The site on the Saccharomycetales large ribosomal subunit protein eL38 posed a problem of mixed chemistry. Across a helix and neighboring strands, nonpolar side chains lay among amides, threonines and opposite charges, so a binder had to cover hydrophobic surface without stranding polar groups.

Target sequence: MAREITDIKQFVELARRSDVKTATIKTHTISKSNGKKVNQTKFKVRGTKYLYTLIVNDEGKAKKLVQALPPTLKVTQV

Starting antibody Fv: VH: EVQLVESGGGLVQPGGSLRLSCAASEFTPHFIEYSWVRQAPGKGLEWVSVISSSGSTYYADSVKGRFTISRDSSKNTLYLQMNSLRAEDTAVYYCARFNIIKQRTYWGQGTLVTVSS VL: DIQMTQPPSPLFASVGDRVTITCRASQSISSFLAWYQQKPGKAPKLLIYKASSLQSGVPSRFSGSGSETEFTLTISSLQPDDFATYYCQQFFSDPWTFGQGTKVEIK

Computed backbone of the complex, before any changes:
Amino acid sequence: MAREITDIKQFVELARRSDVKTATIKTHTISKSNGKKVNQTKFKVRGTKYLYTLIVNDEGKAKKLVQALPPTLKVTQV
Amino acid sequence: EVQLVESGGGLVQPGGSLRLSCAASEFTPHFIEYSWVRQAPGKGLEWVSVISSSGSTYYADSVKGRFTISRDSSKNTLYLQMNSLRAEDTAVYYCARFNIIKQRTYWGQGTLVTVSS
Amino acid sequence: DIQMTQPPSPLFASVGDRVTITCRASQSISSFLAWYQQKPGKAPKLLIYKASSLQSGVPSRFSGSGSETEFTLTISSLQPDDFATYYCQQFFSDPWTFGQGTKVEIK
């Protein structure tokens, strides 16, 4: 079951849980109504019961989040 | 897997200019950083410039104001524009590609730049 | 900038020796560290990524360990092909700084 997390700090804490072994990252470009394009990155970590999702629209913040993830976490880009 | 091929090196006089190119077999912007790294004869590896995944650029103090890194994703190409060249810029210049997520690097073969009269 | 420090060159060793090369970061870089081997006239060859993961095609006698600020490259039994210069590089913060290199030479 999927749950959206909106707070980056809370998501990092979830990623540190002992039952969280993997994370997936997917980036896609979203066109806005004004014609501008933004990169949206979804981070997903799987716990025992839920798949937690964080959505990041700032690529700089997304890069910093990757660097804050536990080094033991298996991270894959989809 | 990803192949990088540098070109544009050669002999140039002090004060001259040269443009290096790095052709990549795949040029994706997401979580990929590109850099130029140089190695003077008999010396260690020295980073020169980086272009981040967001497009921000960074330069070593020794080249600031003289060198410009850029990329053209439509041509799968990274560039280094080198102006006001000095003898101390003589080196093999490598193109490097870093995947932030996989934490893997790929290097080109290097292209020699010689700055002398 | 994050400073990367390696022991002075050269490091003298014989075939069959266990060789240990250290790399210290001036601040924590988590596990964003790579080890390279370089021979004269050649581009650097990636040996170890993520501090401890062995790159495909690299002999298993090479291993990496450490995290945060202290990192080690180990060659369990030095072979003739292993006489080369070894560099560490951090990818935690731009710019991607290198250690000064450690040359392994025949004793």

All structures and effects below were computed, and none was confirmed by experiment. Binder residues carry H: (heavy) or L: (light) and are numbered sequentially along each chain; unprefixed residues belong to the target.

In the starting model, H:Phe31 lay against Ile25, Thr41, Ala62 and Val66, while H:Glu33 and L:Asp94 formed salt bridges with Lys63. H:Ile100 and H:Ile101 added nonpolar contacts, and L:Phe32 and L:Phe92 met Gln67.

## Candidate 1

With H:Phe31 to Tyr and H:Glu33 to Ile, both in CDR-H1, the binder lost predicted affinity against the start. No reliable pose emerged, so the possible causes, a hydroxyl in nonpolar surroundings and a missing partner for Lys63, remained conjecture.

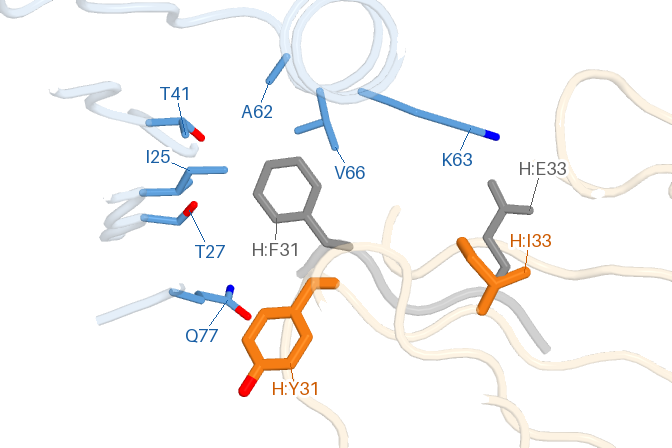
H:Phe31 to Tyr and H:Glu33 to Ile on the earlier pose near Ile25, Lys63 and Val66, with old side chains gray, new ones orange and target residues blue. In every panel, a dashed line is a polar contact in that particular model; the text counts only contacts that most of the models share.

## Candidate 2

With H:Phe31 to Leu and, in CDR-L3, L:Phe92 to Trp, the modelled grip tightened greatly. The smaller leucine left Ile25, Thr41 and Val66 to lie along the helix at Glu59, Ala62 and Lys63, making a backbone hydrogen bond to Glu59. Tryptophan preserved the packing and backbone bond at Gln67. H:Asn99 and H:Lys102 reached Gln77, while H:Ile101 lost Val75.

A closer fit to the helix may have helped, though neither change was isolated. This became the current lead.

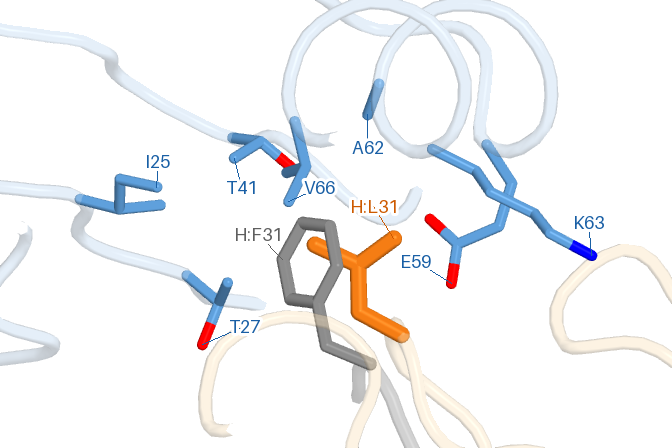
H:Phe31 to Leu among Ile25, Glu59, Ala62 and Lys63.

## Candidate 3

H:Glu33 to Trp, L:Phe91 to Asn and L:Trp92 to Thr were predicted to render the binder less potent than the current lead. H:Trp33 hydrogen-bonded to Glu59 and touched Gly60 and Lys63, but offered no charge. L:Asn91 gained backbone bonds to Lys63 and Gln67, which L:Thr92 only grazed. The new bonds apparently could not repay the lost salt bridge and aromatic packing.

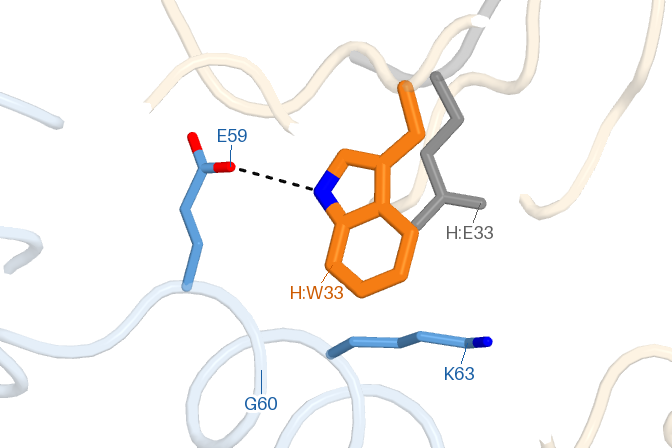
H:Glu33 to Trp beside Glu59, Gly60 and Lys63.

## Candidate 4

The variant with H:Ile101 to Leu in CDR-H3 and L:Phe32 to Tyr in CDR-L1 lost computed affinity. Leucine kept Ile25 and Gln77 and added Val66, and tyrosine stayed on Gln67. However, H:Asn99 and H:Lys102 both released Gln77, perhaps the price of these conservative changes.

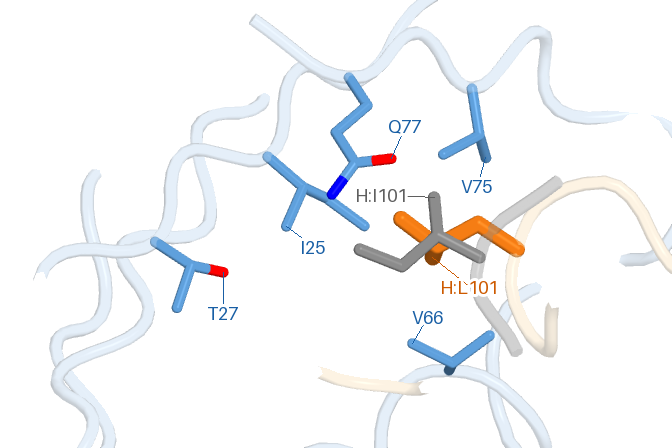
H:Ile101 to Leu near Ile25, Val66 and Gln77.

## Candidate 5

With H:Leu31 to Val and, in CDR-H2, H:Ser53 to Met, the predicted grip loosened greatly. Both original residues had touched Glu59, and the variant could not be placed with confidence. Valine may have been too short to reach along the helix, or methionine too bulky.

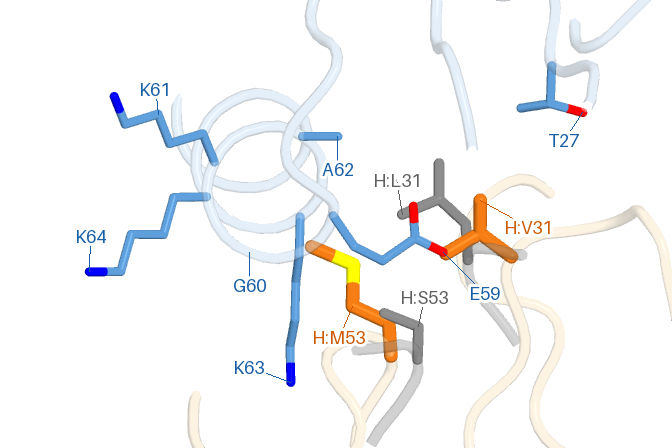
H:Leu31 to Val and H:Ser53 to Met on the earlier pose, near Glu59, Ala62 and Lys63.

## Candidate 6

H:His30 to Thr in CDR-H1 and L:Phe32 to Leu lowered the expected binding potency. Histidine had spanned Thr27, His28, Asn39 and Gln40, hydrogen-bonding to Glu59 and the Gln40 backbone. In a shifted pose, threonine retained only Thr27 and bonded to Gln77, while L:Leu32 touched Lys63 as well as Gln67. The small threonine probably could not replace a ring that linked strand and helix.

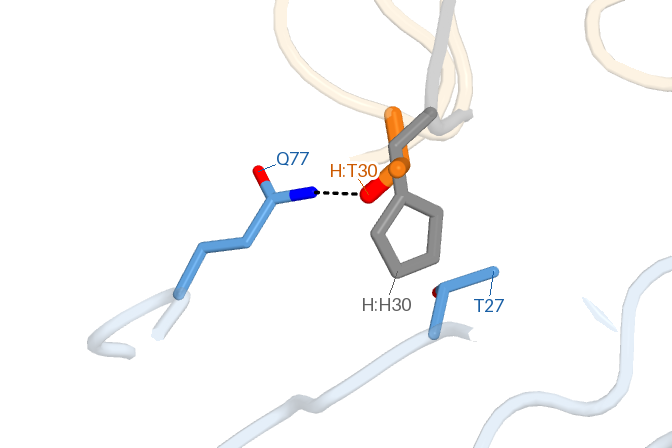
H:His30 to Thr near Thr27 and Gln77, with the old binder laid onto the new pose.

## Candidate 7

With H:Ser54 to Thr in CDR-H2 and L:Phe32 to Arg, the binder gained predicted affinity. The two positions still rested against Glu59 and Gln67, respectively, so the contacts did not explain the gain. Both changes entered the current lead.

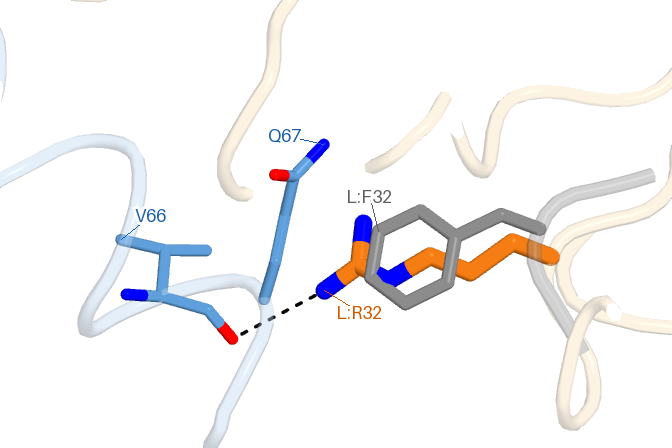
L:Phe32 to Arg beside Val66 and Gln67.

## Candidate 8

After H:His30 to Asn and H:Glu33 to Val, the modelled grip loosened sharply. No dependable pose was found. Valine could not pair with the charge of Lys63, and asparagine may have lacked the reach for histidine's bonds to Gln40 and Glu59.

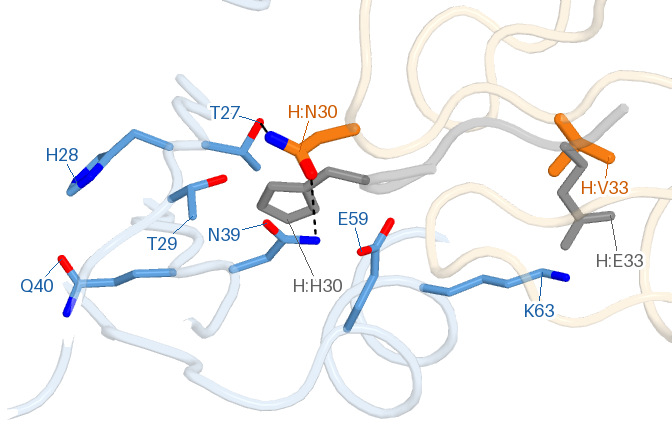
H:His30 to Asn and H:Glu33 to Val near Asn39, Gln40, Glu59 and Lys63.

## Candidate 9

H:Ser53 to Arg and, in CDR-L1, L:Ser30 to Val were predicted to make the binder far less potent. H:Ser53 had hydrogen-bonded to Glu59, yet arginine, despite its complementary charge, bonded to Thr27 and Thr41 instead. The pose shifted, and H:His30 left Thr27, Asn39 and Gln40 for Gln77. L:Val30 lost serine's faint contact with Pro71. Arginine may simply have been too long for the original arrangement.

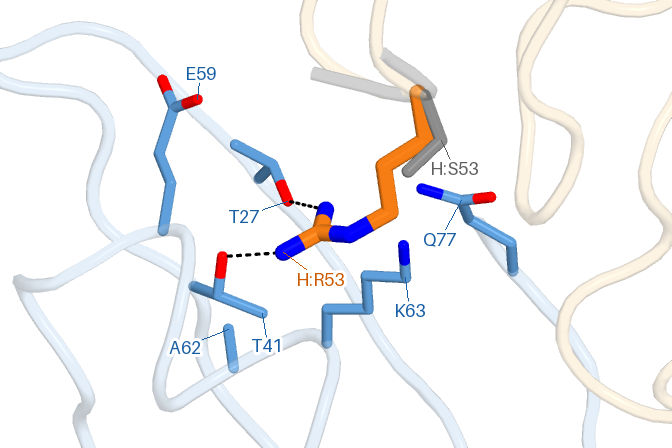
H:Ser53 to Arg near Thr27, Thr41 and Glu59, with the old binder laid onto the new pose.

## Candidate 10

The variant with H:Ser52 to Asp, L:Ser30 to Met and L:Ser31 to Gly lost computed affinity. These serines sat at the rim, the first skimming Lys63 and the others Pro71, and only methionine kept such a contact. L:Arg32 traded packing on Gln67 for bonds to the Gln67 and Leu69 backbones. No clear cause stood out.

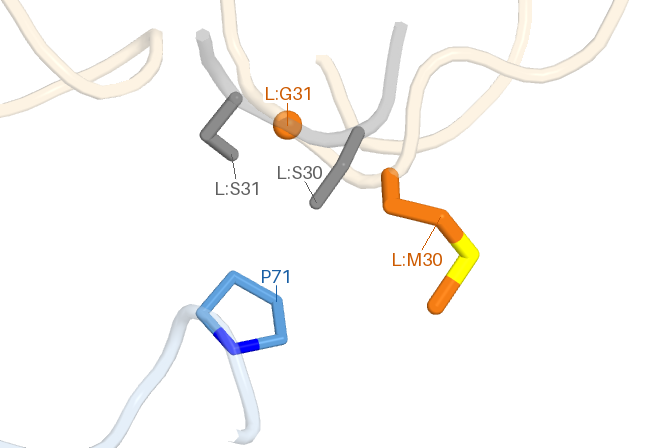
L:Ser30 to Met and L:Ser31 to Gly near Pro71.

## Candidate 11

With H:His30 to Asn and H:Ser52 to Tyr, the predicted grip became much looser. The pose was uncertain. Losing histidine's contacts was again a plausible cause, although a large ring in CDR-H2 near Lys63 might also have interfered.

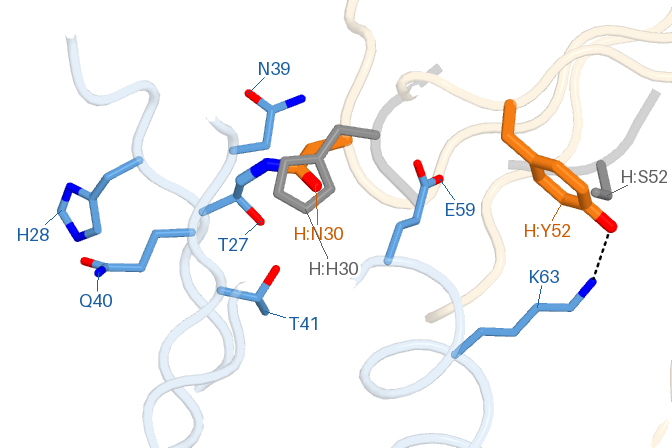
H:His30 to Asn and H:Ser52 to Tyr near Gln40, Glu59 and Lys63.

## Candidate 12

H:Glu33 to Ile, H:Ile101 to Tyr and L:Phe91 to Gln cut the expected binding potency steeply. The model settled on no trustworthy pose. L:Phe91 had only brushed Gln67, so the likelier suspects were the missing Lys63 salt bridge and crowding where H:Ile101 had met Ile25 and Gln77.

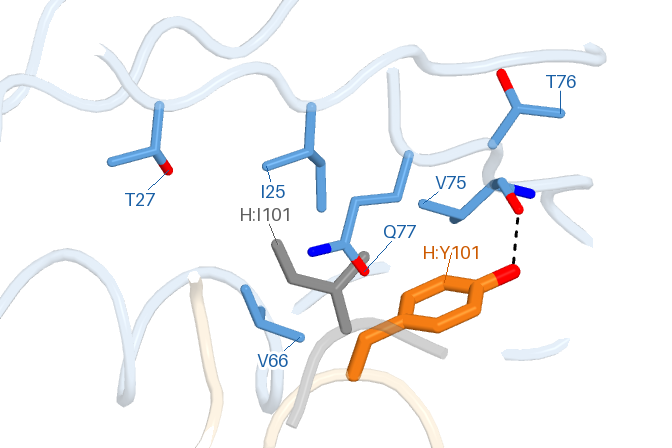
H:Ile101 to Tyr among Ile25, Val66, Val75 and Gln77.

## Candidate 13

With H:His30 to Trp, H:Ser53 to Ile and H:Ile100 to Val, the binder lost much predicted affinity. The changes replaced two hydrogen-bond partners of Glu59 with bulkier, greasier residues and shortened a CDR-H3 side chain lying on Lys63 and Val66. Any could have mattered, and no reliable pose offered a clue.

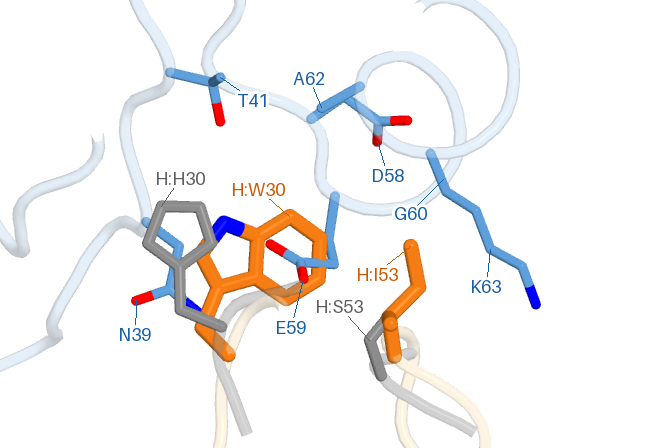
H:His30 to Trp and H:Ser53 to Ile on the earlier pose, near Asn39, Thr41 and Glu59.

## Candidate 14

With H:Pro29 to Asn, H:Lys102 to Thr and L:Asp94 to Asn, the modelled grip tightened. In CDR-H1, proline had only grazed Glu59, whereas asparagine hydrogen-bonded to Asn39. H:Thr102 largely withdrew from Gln77, and L:Asn94 gave up the salt bridge to Lys63. At Gln67, L:Arg32 gained a hydrogen bond as L:Trp92 lost one.

The new amide, able to donate and accept hydrogen bonds, may have outweighed the losses, but it was not tested alone. All three changes entered the current lead.

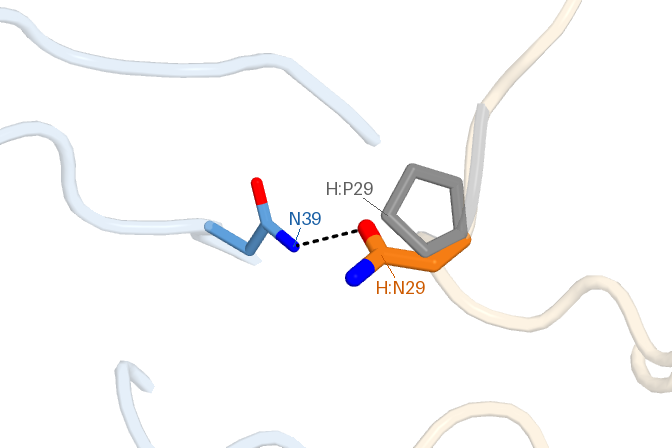
H:Pro29 to Asn beside Asn39.

## Candidate 15

H:Leu31 to Pro and H:Ile100 to Asn were predicted to leave the binder far less potent than the current lead. No convincing pose remained. Proline, rigid and lacking a backbone NH, may have disrupted the bond to Glu59, while polar asparagine probably suited Val66 and the Lys63 stem poorly.

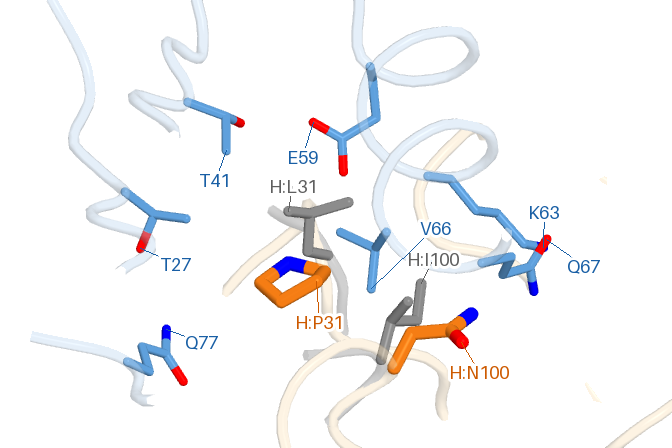
H:Leu31 to Pro and H:Ile100 to Asn on the earlier pose, near Glu59, Lys63 and Val66.

## What the predictions favored

Candidate 14 was the best design, with far stronger predicted binding than the start. It carried H:Asn29, H:Leu31, H:Thr54, H:Thr102, L:Arg32, L:Trp92 and L:Asn94.

Final sequence: VH: EVQLVESGGGLVQPGGSLRLSCAASEFTNHLIEYSWVRQAPGKGLEWVSVISSTGSTYYADSVKGRFTISRDSSKNTLYLQMNSLRAEDTAVYYCARFNIITQRTYWGQGTLVTVSS VL: DIQMTQPPSPLFASVGDRVTITCRASQSISSRLAWYQQKPGKAPKLLIYKASSLQSGVPSRFSGSGSETEFTLTISSLQPDDFATYYCQQFWSNPWTFGQGTKVEIK

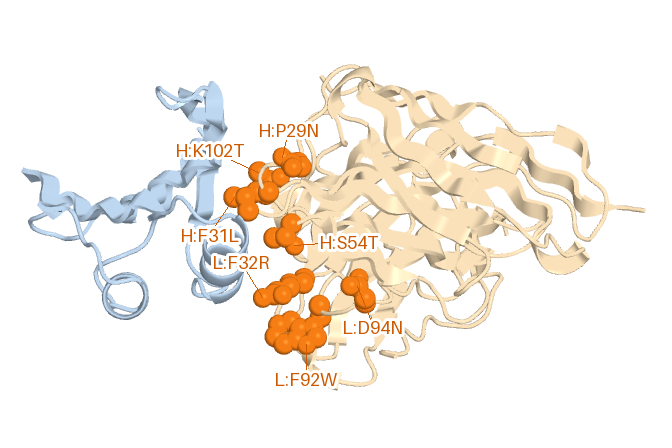
The final complex, with the target pale blue, the binder pale orange and side chains differing from the start as orange spheres.

Because changes always came in groups, preferences at single positions were inferences. The predictions favored an interface centered on CDR-H1: an amide at H:29 for Asn39, histidine at H:30 against the strands, leucine at H:31 along the helix, and an acid at H:33 for Lys63. Around it, they favored small hydroxyl residues at H:53 and H:54 beside Glu59, isoleucines at H:100 and H:101 on Val66 and Ile25, H:Asn99 bonded to Gln77, and L:Arg32 on Gln67.

They disfavored replacing H:His30, H:Glu33 or either isoleucine, enlarging H:Ser53, and putting valine or proline at H:31. Of the two salt bridges to Lys63, the one from L:Asp94 appeared dispensable, whereas every candidate lacking H:Glu33 lost predicted affinity.